Side-chain changes in an antibody Fv directed at a bacterial GTP-binding protein

The site on this bacterial GTP-binding protein posed a problem of mixed chemistry. Its helical part was rich in aspartate and glutamate, whereas its strands and loops interspersed both charges with hydrophobic side chains. A binder had to compensate for stripping water from these charged groups while fitting both surfaces. All structures and binding effects described here were computed, not measured.

Target sequence: MQNKILKIDDINGKVYEIDNWKEKQAPQLKNYFDERIDEIKTLYEDLLDNYKWNKIIYESRIMFQPVVGKKYHLYQNDKGKRFLSLISPSDWNLKKNKMNYIGTFKQDTQQRWNVVELNKNEL

Starting Fv: VH: QVQLVQSGAEVKKPGASVKVSCKASGYIFTNFNINWVRQATGQGLEWMGWINPKLGDTGYAQKFQGRVTMTRNTSISTAYMELSSLRSEDTAVYYCARVQVRVDSYRVNYWGQGTTVTVSS VL: QSVLTQPPSVSAAPGQKVTISCSGSSSNIGAYLVSWYQQLPGTAPKLLIYDNNKRRSGIPDRFSGSKSGTSATLGITGLQTGDEADYYCGTGDASQSLAIVFGGGTKLTVL

A model of the two together, with the target as the first chain:
């Protein structure tokens, strides 16, 4: 018998099984697990996004020491290189400088970069 | 288990200010944005703005810019919305709400019970 | 004036199906995933559908959502008297960072 890899998305099926334990006589218990699973999925999605963006930013060129809580803007030039800057996308002629705005980020006290805004056209 | 419990109803005169509180429990308060949304009687939902409780960042709808201030106290997991220069048209139920922010999705997961603010002379 | 347009009301008999439309633009529904909220009389809204078509845990499968272009639709089959509520669509808007825009709401009456 092959072992099945349990992924977080498979948990909803387990909650539906509660209706079968005693002919739908445990609706409050099912609601408890429904709510807990929703929150766990939320936290998992946020963890994955946080990992992704921190990898991208720390792999990018940063020519300064970031100040905690200050907004910084991530760009990519026409050679594919990413860099972080204080200069907002509204203060540059992006077409003239041949670069794309990716998003705006803030660093927290744990050296983690938090998304403030993403450019929908680059996603 | 996640709960947002708001302060009680308020009656104010035109020109006054109101400050509504929203106490969060059942999750790590600094992990999610708090939004404020109001609803006048018989009307729809009107978005007012957001606060990021981790660093205190805010963003306000243009209609409320200059009259609204959103703050928080992370030690007691509480968000606040203060609306100044009240008018009769500010009479509404004010909700705080927890929002999960994704790159292309903003989900209002949980809502407070609402706070009725009545502005009358 | 809501940014997203919904019909002000819909009605149908118990057991029937209704749909509730939500019309927007390329800056909102065209760019962001849509959520639907149910507001029962005298209560706060609650999240019903997210990411266009995903039901929150505990929401029965007779509730469904879809999106096409700049429009979204909530479908409710097997109507029950307990479904009588106001329904709101909500999504992001590219014009302002982290802004949420709502539809004007649709009152569902079950006759």
């Amino acid at each position: 018998m092959q072992n099945k890899i349990l992924k977080i998305d498979d948990i909803n099926g387990k909650v539906y099984e509660i209706d079968n334990w005693k002919e739908k006589q445990a609706p409050q218990l099912k609601n408890y697990f429904d709510e807990r699973i929703d929150e766990i999925k939320t936290l998992y999605e946020d963890l994955l996004d946080n990992y992704k963006w921190n990898k991208i930013i720390y792999e990018s060129r940063i020519m300064f020491q970031p100040v905690v809580g200050k907004k910084y803007h991530l760009y990519q030039n026409d050679k594919g290189k990413r860099f972080l800057s204080l200069i907002s996308p509204s203060d540059w002629n992006l077409k003239k400088n041949k670069m794309n705005y990716i998003g705006t980020f803030k660093q927290d006290t744990q050296q983690r970069w938090n998304v403030v805004e993403l450019n929908k056209n680059e996603l | 288990q996640v709960q947002l419990v708001q302060s009680g109803a308020e009656v104010k005169k035109p020109g006054a200010s109101v400050k509504v509180s929203c106490k969060a429990s059942g999750y790590i308060f600094t992990n999610f944005n708090i939004n404020w949304v109001r609803q006048a009687t018989g009307q729809g939902l009107e978005w007012m703005g957001w606060i990021n409780p981790k660093l205190g960042d805010t963003g306000y709808a243009q209609k409320f810019q200059g009259r609204v201030t959103m703050t928080r106290n992370t030690s007691i997991s509480t968000a606040y919305m203060e609306l100044s220069s009240l008018r009769s048209e500010d009479t509404a139920v004010y909700y705080c709400a927890r929002v999960q922010v994704r790159v292309d999705s903003y989900r209002v997961n949980y809502w407070g019970q609402g706070t009725t603010v009545t502005v009358s002379s | 004036q809501s940014v997203l347009t919904q019909p002000p009301s819909v009605s149908a008999a118990p057991g029937q199906k209704v749909t509730i439309s939500c019309s927007g633009s390329s800056s909102n529904i065209g760019a962001y995933l849509v959520s639907w909220y149910q507001q029962l009389p005298g209560t706060a809204p609650k999240l019903l559908i997210y990411d266009n078509n995903k039901r929150r845990s505990g929401i029965p499968d007779r509730f469904s959502g879809s999106k096409s272009g700049t429009s979204a639709t909530l479908g409710i089959t097997g109507l029950q008297t307990g479904d009588e509520a106001d329904y709101y669509c909500g999504t992001g808007d590219a014009s302002q960072s982290l802004a949420i825009v709502f539809g004007g709401g649709t009152k569902l009456t079950v006759l």

The prefixes H: and L: mark the binder's heavy and light chains, and unprefixed residues belong to the target. Numbering is sequential along each chain, not by an antibody scheme. Each variant was made from and compared with the running best, initially the starting Fv.

For predicted binding, L:S57K was harmful. In CDR-L2, the serine had rested against D34 and hydrogen-bonded to D38 through both backbone and side chain. With lysine, the Fv could not be placed reliably. A long, flexible side chain may have fitted poorly here despite its complementary charge.

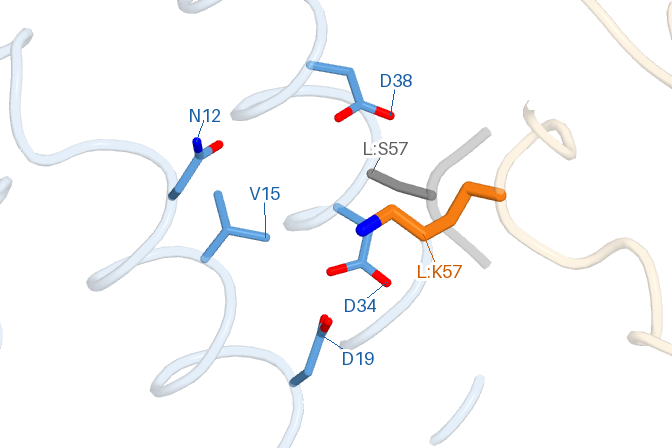
L:S57K near D34 and D38, with the old side chain in gray, the new one in orange and target residues in blue. Only one of the repeated predictions is pictured each time, with dashes for its possible hydrogen bonds; the text goes by what most predictions agree on, which may be fewer bonds.

In silico, H:Y110E + L:S97K raised affinity, and the pair was carried forward. In CDR-L3, lysine kept the serine's packing against E117 and added a salt bridge to it. In CDR-H3, the tyrosine had only grazed E35 and E39, and glutamate made no lasting contact, while H:V2 gained packing against E39. The salt bridge was a plausible contributor, but this variant did not separate the two changes.

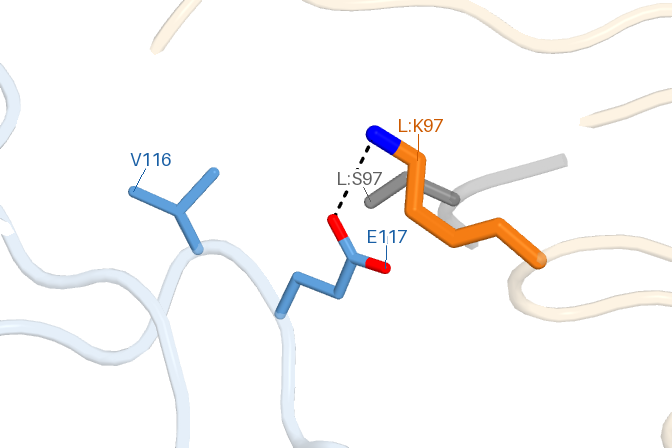
L:S97K with V116 and E117.

The computed outcome of H:F32L + H:K54N + H:Q100K was a greatly destabilized complex. H:F32 had lain against T42, L43 and D46, H:K54 had hydrogen-bonded to N114, and H:Q100 had touched T42 while hydrogen-bonding to E45. No dependable binding mode emerged, so lost aromatic packing could not be distinguished from disrupted polar contacts as a cause.

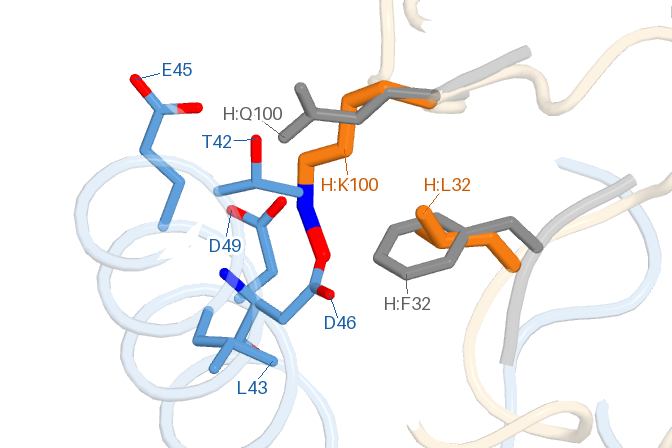
H:F32L and H:Q100K with T42, L43, E45, D46 and D49.

Engineered into the running best, H:V103I tightened modelled binding and was retained. Like valine, the isoleucine in CDR-H3 nestled against L118 and L123. Its extra carbon probably filled this hydrophobic contact better while preserving the branch next to the backbone.

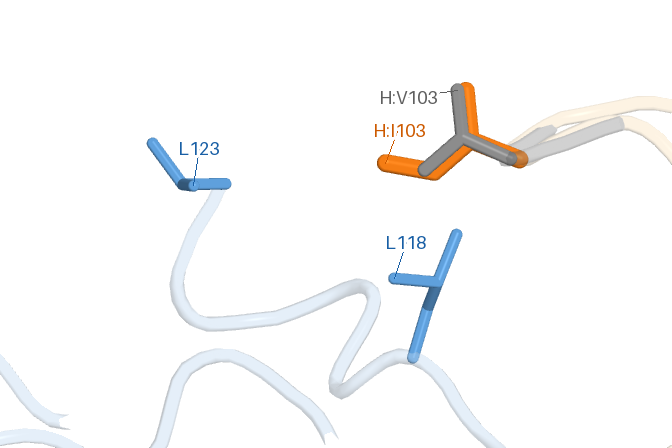
H:V103I with L118 and L123.

Our model suggested that H:R102T + H:I103L severely hindered recognition of the target. The arginine had formed salt bridges with E45 and D49, and the isoleucine had contacted L118 and L123. The variant's position on the target was uncertain. Short, neutral threonine could not replace those ion pairs, although leucine's different branching may also have mattered.

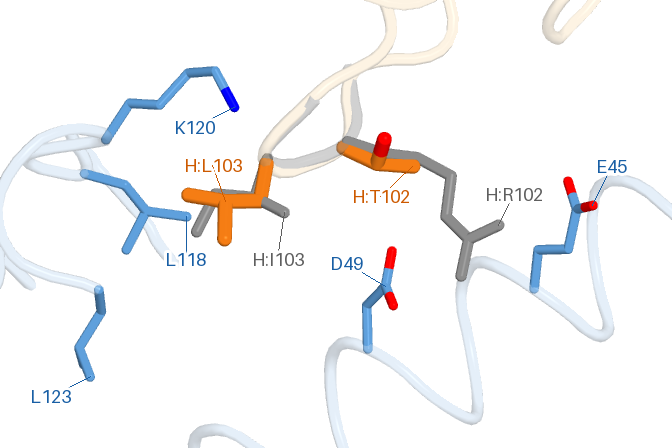
H:R102T + H:I103L, overlaid on the earlier design's pose, with E45, D49, L118 and L123.

In comparison to the running best, the binder carrying H:N52I + H:Q100Y + H:R107Y showed a large loss of predicted affinity. H:N52 had merely brushed V115, but H:Q100 had hydrogen-bonded to E45 and the T42 backbone, and H:R107 had formed a salt bridge with E45. No reliable complex was obtained. Replacing polar partners of E45 with bulky, neutral rings may have left that carboxylate poorly compensated.

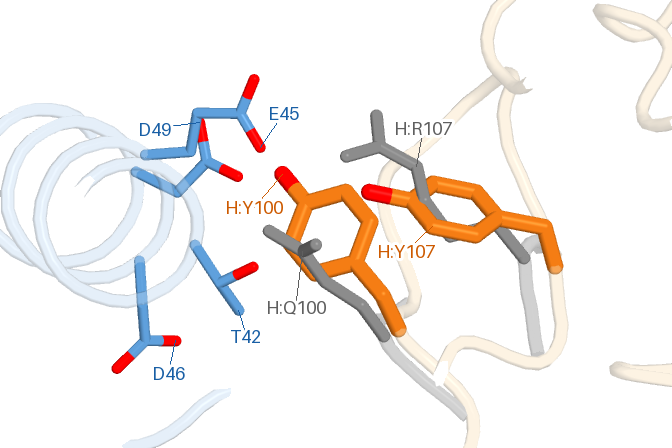
H:Q100Y and H:R107Y, overlaid on the earlier design's pose, with T42, E45, D46 and D49.

For modelled binding, H:D57S + H:R107K + L:S57R was very harmful. H:D57 had made only glancing contact with K71 and V116, whereas H:R107 had paired with E45 and L:S57 had hydrogen-bonded to D38. The new contacts could not be assigned, but a more positive binder was evidently not enough for this acidic surface.

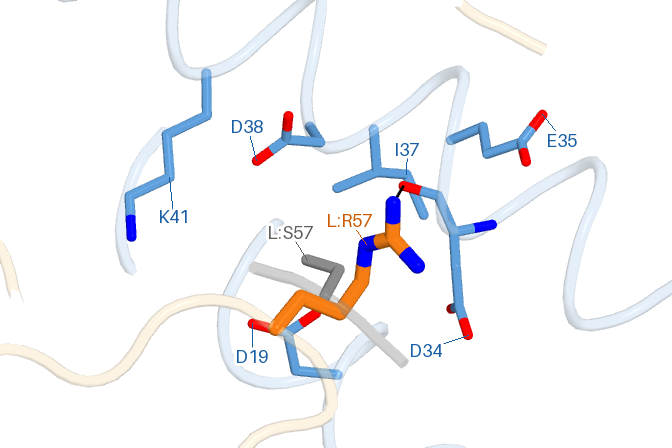
L:S57R with D34, E35, I37, D38 and K41.

In silico, H:F32W + H:R98K + L:S57M sharply lowered affinity. The original residues had supplied packing against T42 and L43, a salt bridge to E39 and hydrogen bonding to D38, respectively. The variant adopted no well-defined orientation. Because aromatic character and charge were conserved, side-chain shape or hydrogen-bond geometry was a likelier cause.

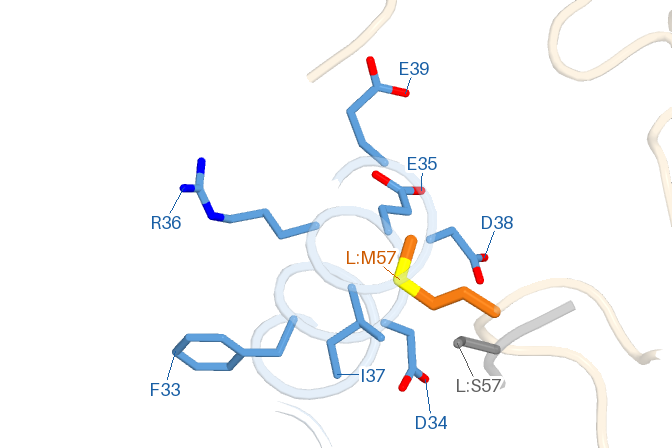
L:S57M, overlaid on the earlier design's pose, with D34, I37, D38 and E39.

The predicted outcome of H:N52W + H:K54Q + H:D104Y was a much less stable complex. H:K54 had hydrogen-bonded to N114, while H:N52 and H:D104 had only skimmed V115 and K120, respectively. The larger rings yielded no trustworthy arrangement of the complex. Crowding of CDR-H2 against the target strand was one possibility, and loss of the lysine's charge another.

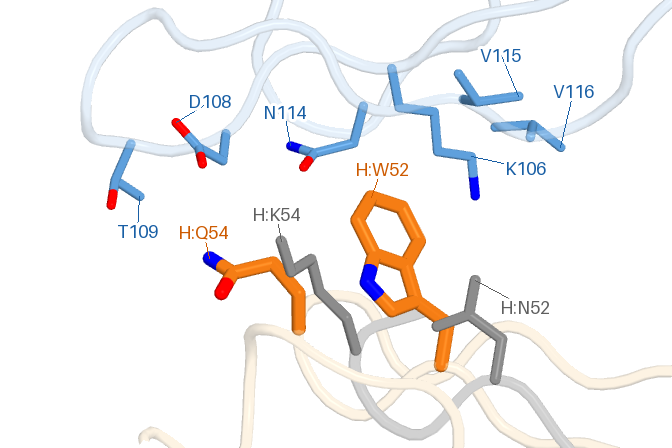
H:N52W and H:K54Q with K106, D108, N114 and V115.

Introduced into the running best, H:R102K + L:R56S greatly loosened computed binding. H:R102 had bridged E45 and D49, and L:R56 had both packed and formed an ion pair with D38. Neither replacement could be located with confidence. Serine removed a charge outright, and lysine may have spanned neighboring carboxylates less well than arginine's broad guanidinium group.

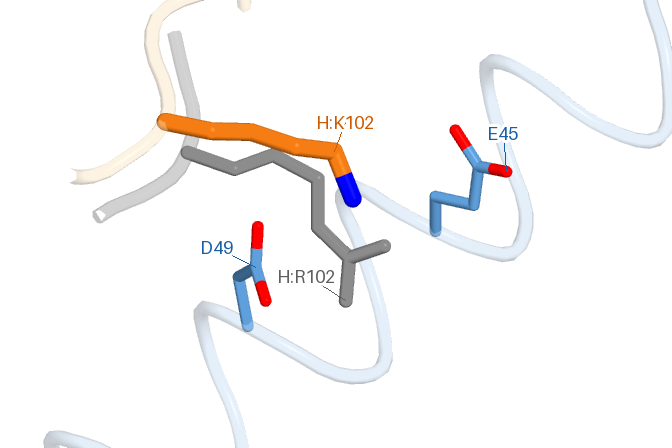
H:R102K with E45 and D49.

Our model suggested that H:I103E + H:D104Y + L:K97S hindered recognition. Glutamate exchanged packing against L118 and L123 for a salt bridge with K52. Tyrosine, replacing an aspartate that scarcely reached K120, lay against K120, E122 and L123 and hydrogen-bonded to the backbone of E122 and L123. Serine still touched E117 but lacked the salt bridge, and the backbone hydrogen bond from L:A31 to K120 disappeared. The new contacts apparently did not repay these losses.

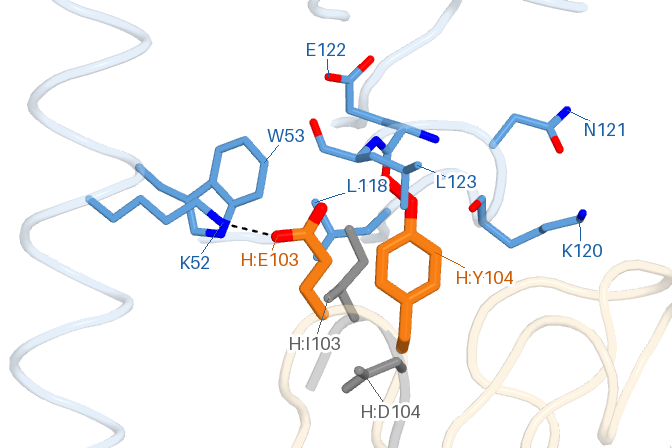
H:I103E and H:D104Y with K52, L118, K120, E122 and L123.

Compared with the running best, the binder carrying H:E110Y showed a loss of predicted affinity. Glutamate had made no persistent target contact, and the restored tyrosine only grazed E35 and E39, so direct contacts explained little. H:Q100 lost its hydrogen bond to the T42 backbone, suggesting an indirect effect on CDR-H3 in this background.

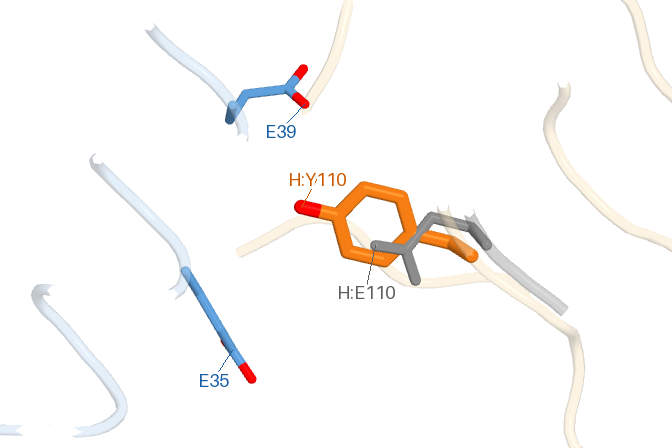
H:E110Y with E35 and E39.

For predicted binding, H:N109Q + L:S95R + L:K97S was beneficial, and this variant became the running best. The longer glutamine turned a marginal contact with T42 into a hydrogen bond. L:R95, like the serine before it, found no steady partner. L:S97 gave up the salt bridge to E117 but kept the packing and hydrogen-bonded to the L118 backbone. Elsewhere, H:W50 met E117, H:N52 hydrogen-bonded to the V115 backbone and H:K54 paired with D108, while H:V2 left E39 and H:I103 left L118. CDR-H2 may have settled better against the strands, although no single change could be credited.

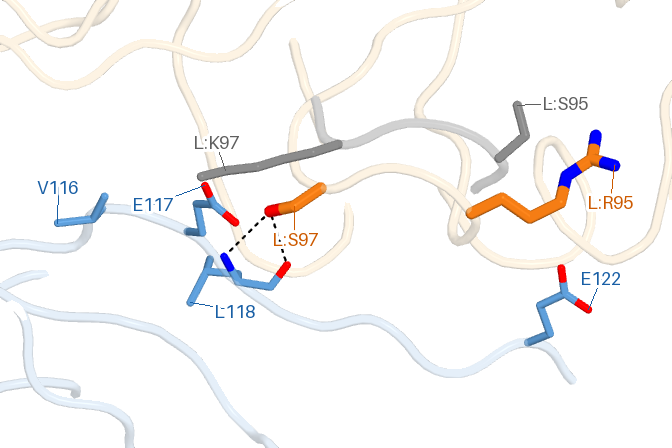
L:S95R and L:K97S with V116, E117, L118 and E122.

In silico, L:A31H lowered affinity by a wide margin. The histidine in CDR-L1 kept alanine's backbone hydrogen bond to K120 and added a hydrogen bond to N121, and H:I103 gained contact with L123. However, CDR-H2 lost the packing of H:W50 against E117 and of H:K54 against N114, along with the bond from H:N52 to V115. A local gain appeared to have cost fit elsewhere.

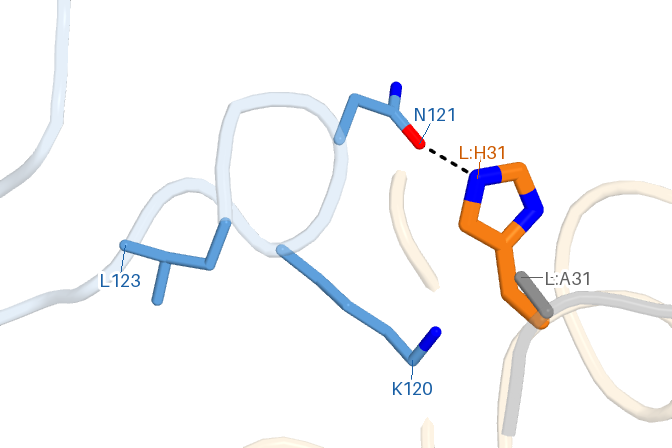
L:A31H with K120, N121 and L123.

The modelled outcome of L:R56N was a strongly destabilized complex. Arginine had lain against D38 and formed a salt bridge with it, whereas the asparagine variant had no reliable placement. Together with the earlier variant containing L:R56S, this single change suggested that short, neutral side chains lacked the reach and charge needed here.

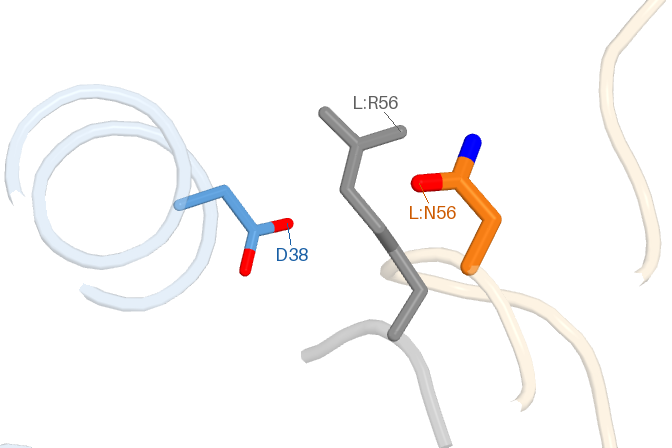
L:R56N with D38.

Engineered into the running best, H:E110Y + L:Y32F + L:S57H tightened predicted binding and was retained. H:E110 had by then come close to the like-charged E39, and tyrosine removed that pairing and packed against E35. L:F32 preserved the contact with K120 without a hydroxyl group. L:H57 lost serine's side-chain hydrogen bond to D38 but kept the backbone one, and extended packing from D34 to I37 and D38. Relieved repulsion and broader packing may both have helped. Because H:E110Y alone had been unfavorable earlier, its effect either depended on context or was outweighed here.

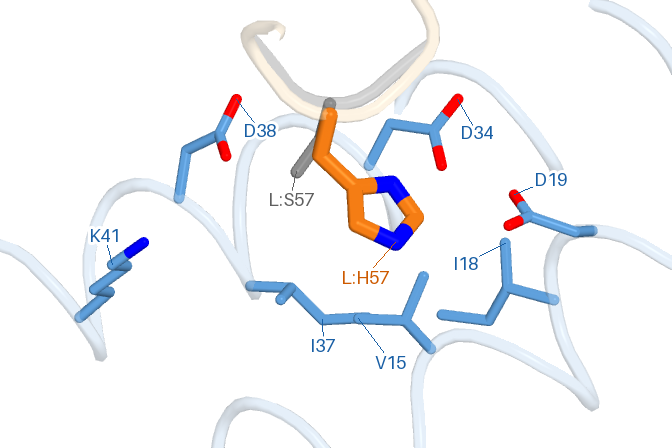
L:S57H with D34, I37, D38 and K41.

This variant was the overall best and was predicted to bind far better than the starting Fv, with moderate confidence in its interface. Its net changes were H:V103I + H:N109Q + L:Y32F + L:S57H + L:S95R.

Final Fv: VH: QVQLVQSGAEVKKPGASVKVSCKASGYIFTNFNINWVRQATGQGLEWMGWINPKLGDTGYAQKFQGRVTMTRNTSISTAYMELSSLRSEDTAVYYCARVQVRIDSYRVQYWGQGTTVTVSS VL: QSVLTQPPSVSAAPGQKVTISCSGSSSNIGAFLVSWYQQLPGTAPKLLIYDNNKRRHGIPDRFSGSKSGTSATLGITGLQTGDEADYYCGTGDARQSLAIVFGGGTKLTVL

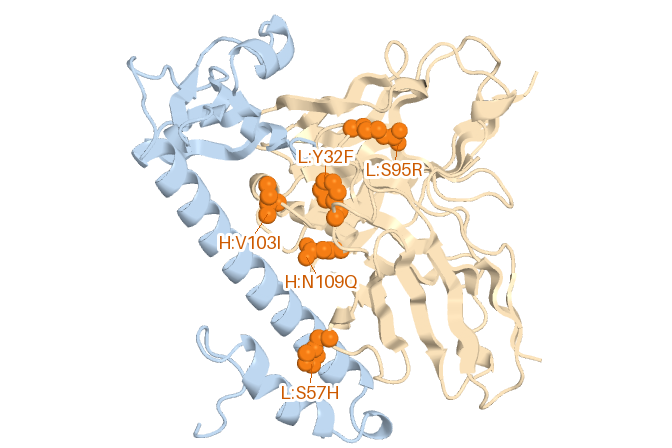
The whole final complex, with the target in pale blue, the binder in pale orange and side chains that differ from the start as orange spheres.

Along the acidic helical surface, the predictions favored well-placed arginines: L:R56 at D38, H:R98 at E39, H:R102 at E45 and D49, and H:R107 at E45. Of these, only L:R56 was tested alone. The glutamines H:Q100 and H:Q109 supplied hydrogen bonds to E45 and T42, and the rings of H:F32 and L:H57 supplied packing. A branched hydrophobic residue was favored at H:103, where isoleucine ultimately rested against W53. On the strands and loops, the favored design paired H:K54 with D108 and H:D57 with K71 and K106, set H:W50 against E117 and L:F32 against K120, and reached the target backbone through the small polar residues H:N52 and L:S97.

The predictions disfavored lysine at L:57, histidine at L:31 and every variant that replaced an acid-facing arginine, including combinations that substituted lysine. Added charge or new local contacts were not enough when the fit of the rest of the interface suffered.